# Nanobody replacements against a Hyphomicrobiales SPOR domain-containing protein

Target, a SPOR domain-containing protein from Hyphomicrobiales: MKAEKAAVPKAKDDQTASINSSNGALGYVAVLSSQKTRVDALKAFADAQQKHPDVLGTKTPDVQEANLGDKGMWYRAVVGPPGSREAAANLCGQLKSAGYNGCWVSAY

Starting nanobody, numbered sequentially along the chain: QVQLVESGGGLVQPGGSLRLSCAASGSSFIIFLMGWYRQAPGEQRESVASMIIGVPAIYADSVKGRFTISRDNAKNTVALQMNSLKPEDTAVYYCHAFGTYGRKNRHYWGQGTQVTVSS

The two are predicted to dock like this:
């Protein structure tokens, strides 16, 4: 019997994806901020990108919805696209070195 | 679904001007952000300018004062007025939109339009 390691299905888009699954779990992202609206999350990303173009100038925004129960729905400004945990951690390290505090890594 | 249609690229001398435009078309789509990225040969694609609904325009430092982004939210169109063009502005310019479709996040990109600034 051959080894049972299953290959992860390849993403149909080749542009920026590093890991994908058929059920939408896409890997890890760097989270920059949590906001009450999607628009505010996008604004937070854009402000960070403008202040730190060496780190974020090639990145695109994304928004992760987080239902925190009694605290309601929150919208996280995240750096797209999802990738490895290490890639997200390296990005947060670069941002911290550039003076951006509050970056952390989340599953997407 | 949504399609982005770009126009306005071309060849221009240093100091000249071009106006790019981009229209998003489709149904059941809410666009929160439209903007422009550019990619020079051998370089990574970089953000140039963006507009979020209800938020003032945001620009890369390298283009501030020379480029102006404008947006018609009712028509989901965005334009980039590029003045005082330099050879360093030579790149393929991509229209970008971010929004939701069916409650899922979606990124849309145009096919790109070439801008060449050459003496």
């Amino acid at each position: 019997m051959k080894a049972e390691k299953a290959a992860v299905p390849k993403a149909k888009d080749d542009q920026t994806a590093s890991i994908n699954s058929s059920n939408g779990a896409l890997g890890y992202v760097a989270v920059l901020s949590s906001q009450k609206t999607r628009v505010d999350a996008l604004k937070a990303f854009a402000d960070a990108q403008q202040k730190h173009p060496d780190v974020l100038g090639t990145k695109t925004p994304d928004v992760q919805e987080a239902n925190l129960g009694d605290k309601g729905m929150w919208y996280r400004a995240v750096v797209g696209p999802p990738g490895s945990r290490e890639a997200a951690a390296n990005l947060c390290g670069q941002l911290k070195s550039a003076g951006y505090n509050g970056c952390w890594v989340s599953a997407y | 679904q949504v399609q982005l249609v770009e126009s306005g690229g071309g060849l221009v001398q240093p100091g000249g001007s071009l106006r790019l435009s981009c229209a998003a078309s489709g149904s059941s789509f809410i666009i929160f952000l439209m903007g422009w990225y550019r990619q020079a040969p051998g370089e990574q694609r970089e953000s140039v300018a963006s507009m979020i609904i209800g938020v003032p325009a945001i620009y890369a430092d390298s283009v501030k004062g020379r480029f102006t982004i404008s947006r018609d939210n009712a028509k989901n169109t965005v334009a980039l007025q590029m003045n005082s063009l330099k050879p360093e502005d030579t790149a393929v310019y991509y229209c970008h939109a971010f929004g939701t479709y069916g409650r899922k996040n979606r990124h849309y990109w145009g096919q790109g339009t070439q801008v060449t600034v050459s003496s």

All structures and binding effects described here were computed, not measured.

## The CDRs and the target helix

The first variant was p.Val55Lys + p.Ile58Tyr + p.Thr100Ser + p.Asn105Ser, and its predicted binding was far weaker than that of the parent sequence, meaning the best design so far. Binder Val55, Ile58 and Thr100 had rested against the target helix, while Asn105 had hydrogen-bonded to target Asp62 and the Val63 backbone. The variant could not be placed reliably, and no single replacement could be blamed.

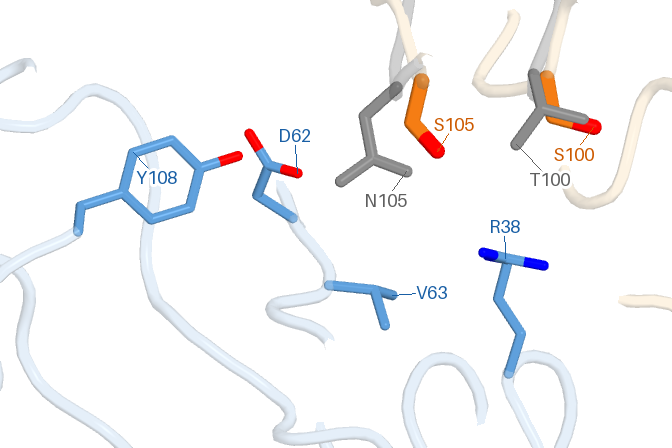
p.Thr100Ser + p.Asn105Ser laid onto the parent pose, with old side chains gray, new ones orange, and target Arg38, Asp62 and Val63 blue. These views use one predicted model apiece and draw its polar contacts as dashes; a bond that most other predictions lack is treated as absent in the text.

For p.Ile52Arg, the predicted binding outlook was strongly negative. Ile52, in CDR2, had lain against target Leu42, and with arginine no dependable binding mode emerged. A long, charged side chain probably fitted this hydrophobic spot poorly.

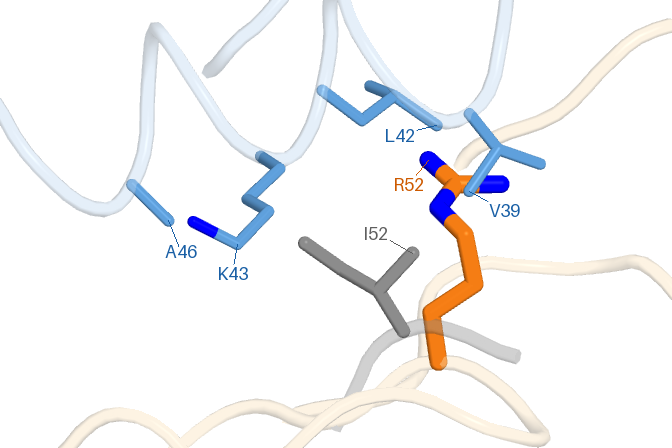
p.Ile52Arg laid onto the parent pose, beside target Leu42, Lys43 and Ala46.

According to the structural model, p.Phe32Val decreased binding. In CDR1, Phe32 had spanned target Arg38, Val39 and Leu42, whereas valine reached only Leu42. The smaller side chain apparently gave up contact and offered nothing in exchange.

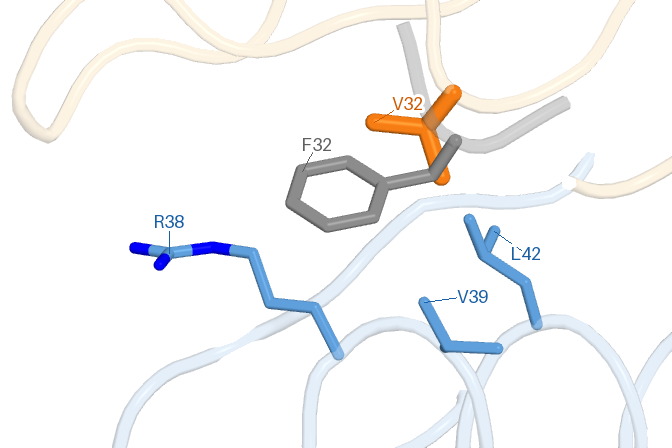
p.Phe32Val with target Arg38, Val39 and Leu42.

The p.Val55Trp variant was predicted to associate about as readily as the parent sequence, and was not kept. Both side chains at this CDR2 position leaned on target Lys43, so the large ring found no new partner. Elsewhere, binder Trp109 lost contact with target Thr60.

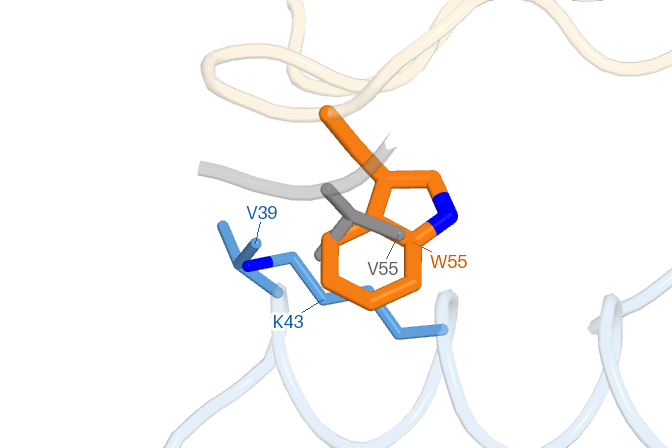
p.Val55Trp with target Val39 and Lys43.

After p.Ile53Trp + p.Ile58Ser, the modelled interface was far less stable. In CDR2, Ile53 had only grazed target Val39, while Ile58 had covered target Ala46 and Gln50. No trustworthy complex was obtained. Added bulk at position 53, lost packing at 58, or both could have been responsible.

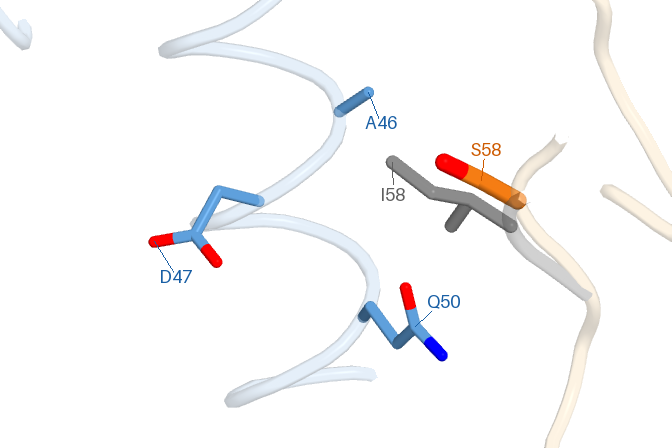
p.Ile58Ser with target Ala46, Asp47 and Gln50.

p.Thr100Val yielded a binder expected to grip the target more firmly, and it became the parent sequence. This CDR3 residue sat against target Arg38 before and after. Exchanging a hydroxyl for a methyl may have suited the aliphatic stem of the arginine, though the contacts alone did not explain the gain.

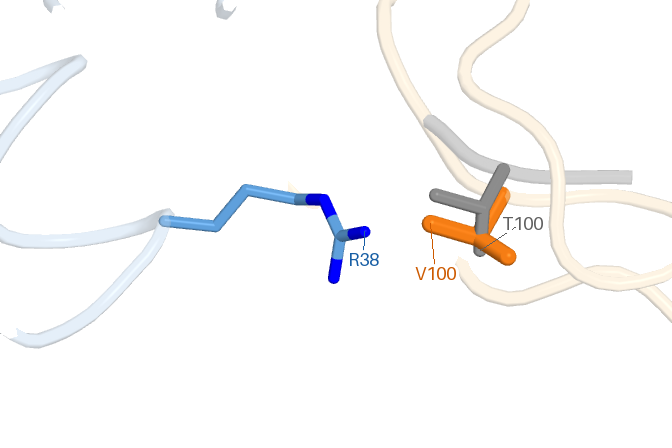
p.Thr100Val beside target Arg38, with the earlier binder laid onto the new pose.

Next came p.Val55Ser, whose computed binding was on par with that of the parent sequence. Serine only brushed target Lys43, where valine had made fuller contact, and the binder shifted on the target. Together with the tryptophan result, this suggested a tolerant position. Val55 stayed.

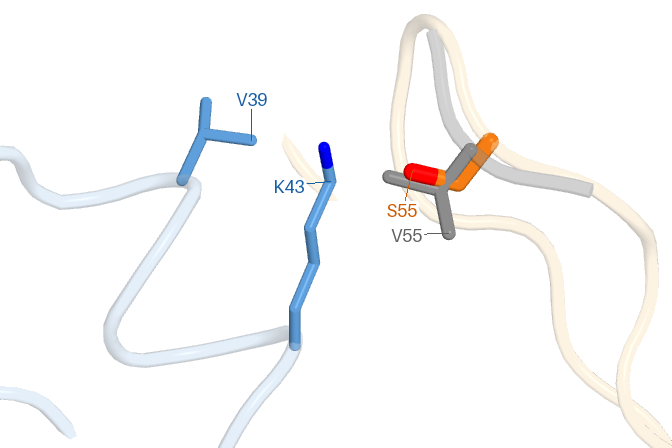
p.Val55Ser with target Val39 and Lys43.

The predicted outlook for p.Phe32Asp + p.Ile58Arg was positive, and both replacements were carried forward. Binder Asp32 gave up target Val39 but stayed against Arg38 and Leu42, forming a salt bridge with Arg38. Binder Arg58 kept the isoleucine's contact with target Gln50, reached Ala46 and formed a salt bridge with Asp47, although it lay near the like charge of Lys43. Binder Leu33 and Val100 lost their contacts with target Leu42 and Arg38, respectively. Charge pairing plausibly outweighed these costs, but neither replacement was tested alone.

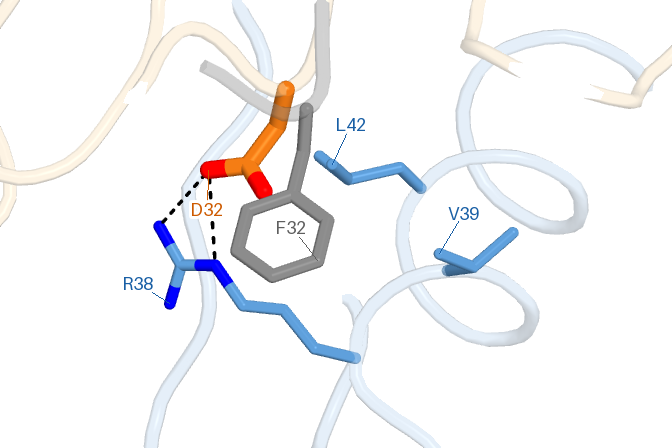
p.Phe32Asp with target Arg38, Val39 and Leu42.

In the model, p.Tyr59Phe left binding essentially unaffected, and Tyr59 was retained. This CDR2 residue hydrogen-bonded to target Gln50 through its backbone in both designs, which probably explained why the ring hydroxyl was dispensable.

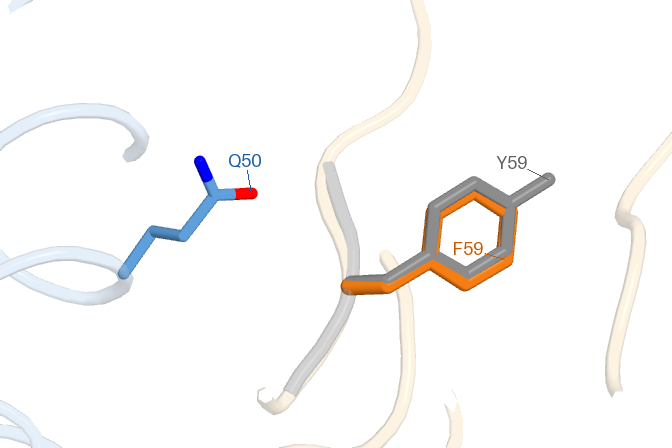
p.Tyr59Phe beside target Gln50, with the earlier binder laid onto the new pose.

The p.Ser50Val + p.Ile52Phe variant was computed to associate less readily than the parent sequence. In CDR2, position 50 still only skimmed target Ala46, while Phe52 added Ala46 to the isoleucine's contacts with target Leu42 and Lys43. Binder Leu33 also regained target Leu42. These added contacts did not account for the decline, though crowding was one possibility.

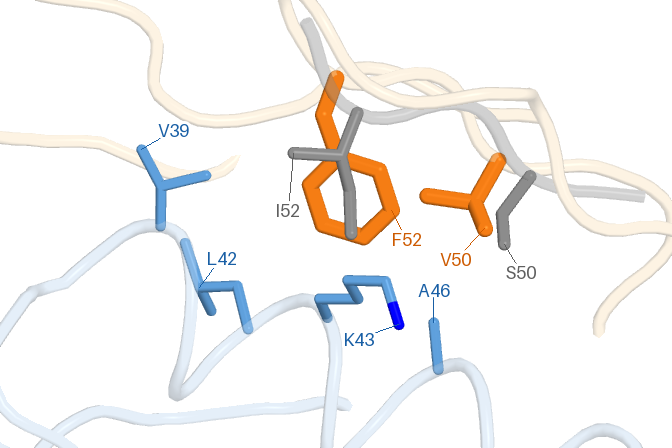
p.Ser50Val + p.Ile52Phe with target Leu42, Lys43 and Ala46.

## The target strand and the neighbouring helix

With p.Val55Glu + p.Arg58Thr + p.Phe98Tyr + p.His107Thr, the interface was predicted to be much less stable. In CDR3, Phe98 had nestled against target Leu42, Asp62 and Val63, and His107 had hydrogen-bonded to the backbone of target Pro61. The variant's placement was uncertain. Removing the salt bridge from binder Arg58, burying a hydroxyl at 98 or shortening the side chain at 107 might each have contributed.

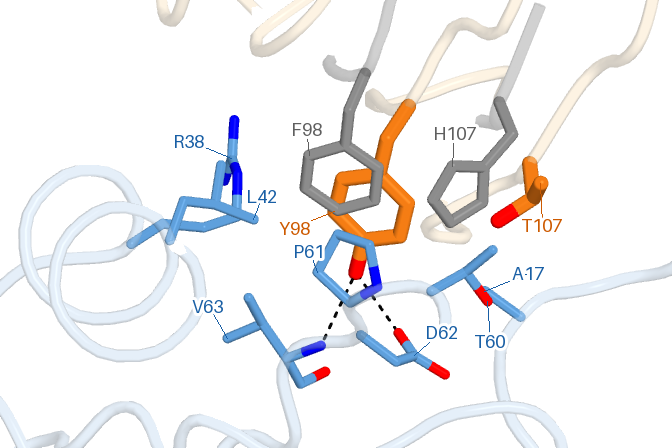
p.Phe98Tyr + p.His107Thr with target Leu42, Pro61, Asp62 and Val63.

p.His107Gln gave a binder predicted to hold the target more firmly, and the replacement joined the parent sequence. Glutamine preserved the hydrogen bond to the backbone of target Pro61 but lacked the histidine's packing against that residue. The flexible amide may have made the bond with better geometry.

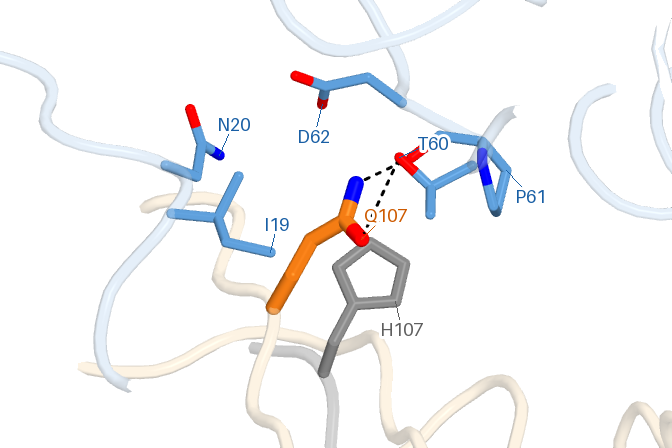
p.His107Gln with target Thr60, Pro61 and Asp62.

When p.Asn105Lys was assessed, its predicted binding was far weaker than that of the parent sequence. In that parent, CDR3 Asn105 hydrogen-bonded to target Arg38 and the Val63 backbone. The lysine variant had no well-defined position on the target. Lysine was probably too long to reproduce those bonds, and its charge would have opposed that of Arg38.

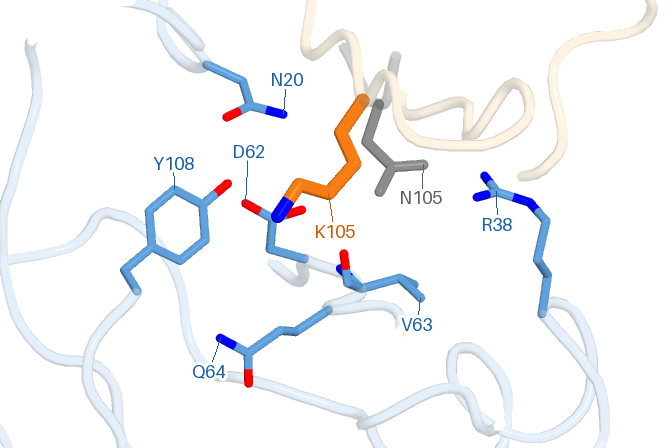
p.Asn105Lys laid onto the parent pose, beside target Arg38, Asp62 and Val63.

For p.Ser50Ala + p.Gly99Arg + p.Lys104Phe + p.Asn105Gln, the computed binding outlook was sharply negative. Binder Ser50 and Gly99 had made glancing contact with target Ala46 and Arg38, respectively, and binder Lys104 had lacked a consistent partner. No reliable arrangement was found. An arginine beside target Arg38 and a longer amide at binder position 105 were plausible causes, but neither was isolated.

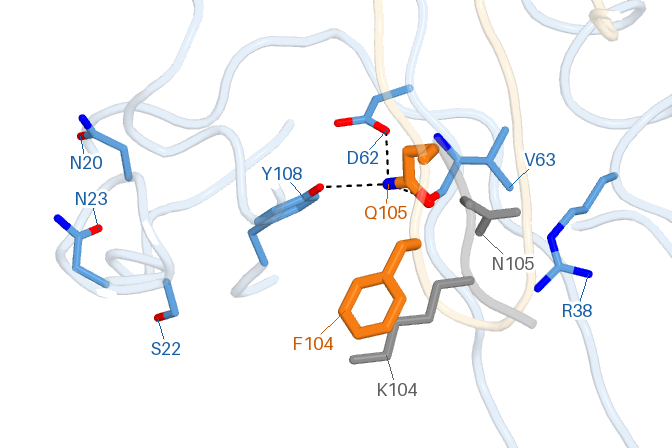
p.Lys104Phe + p.Asn105Gln with target Asn20, Arg38, Asp62 and Val63.

According to the model, p.Ile30Thr + p.Ile52Val + p.Arg103Gly + p.Lys104Arg increased binding, and all four were kept. Binder Val52 held on to target Leu42 while letting go of Lys43. CDR3 positions 103 and 104, previously without a stable partner, now lightly touched target Ile19, and CDR1 position 30 still made no lasting contact. These small changes did not reveal which replacement mattered.

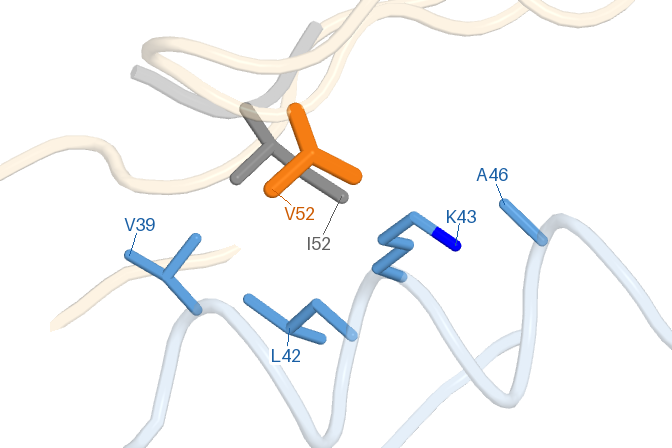
p.Ile52Val with target Leu42, Lys43 and Ala46.

p.Asn105Ser produced a binder expected to grip less firmly than the parent sequence. Serine kept the hydrogen bond to target Arg38 but lost the one to the Val63 backbone, probably for lack of reach. Binder Asp32 also lost its salt bridge. New contacts of binder Asp32 and Ile53 with target Val39, and of binder Phe98 with target Arg38, apparently did not compensate.

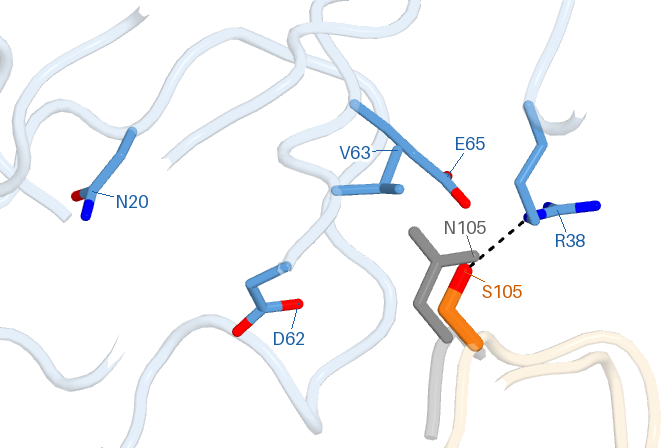
p.Asn105Ser with target Arg38, Asp62 and Val63.

## The whole interface

The best design carried p.Ile30Thr + p.Phe32Asp + p.Ile52Val + p.Ile58Arg + p.Thr100Val + p.Arg103Gly + p.Lys104Arg + p.His107Gln. Its predicted binding was far better than that of the starting nanobody, and its interface was modelled with confidence.

Final sequence: QVQLVESGGGLVQPGGSLRLSCAASGSSFTIDLMGWYRQAPGEQRESVASMVIGVPARYADSVKGRFTISRDNAKNTVALQMNSLKPEDTAVYYCHAFGVYGGRNRQYWGQGTQVTVSS

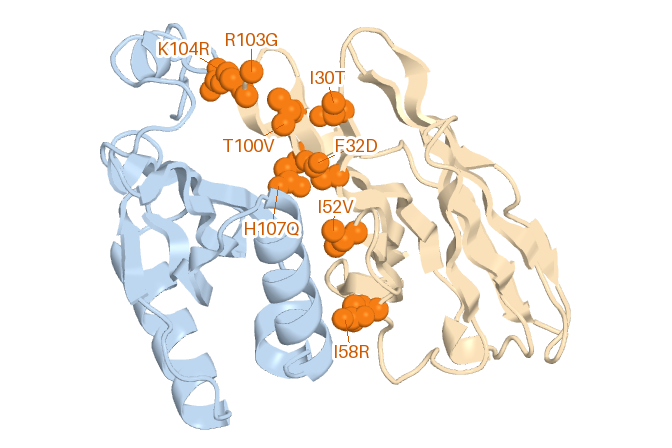
The final complex, with the target pale blue, the binder pale orange and side chains that differ from the start as orange spheres.

Along the target helix, the predictions favored hydrophobic contact with Leu42, from binder Val52 and Phe98, flanked by complementary charges. Binder Asp32 faced target Arg38 and binder Arg58 faced target Asp47, a benefit seen only as a pair. Valine was preferred over threonine at binder position 100, while 55 tolerated tryptophan or serine and 59 tolerated phenylalanine.

Along the target strand, they favored amides that reached the backbone: binder Asn105 for target Val63, and binder Gln107 for target Pro61. The unchanged framework residues Tyr37, Gln44, Ser47 and Trp109 held the adjoining target stretch from Gly57 to Thr60.

The changes to avoid, by these predictions, were replacing binder Asn105, placing arginine or possibly other bulky residues at 52, and shrinking position 32 to a side chain that no longer engaged target Arg38.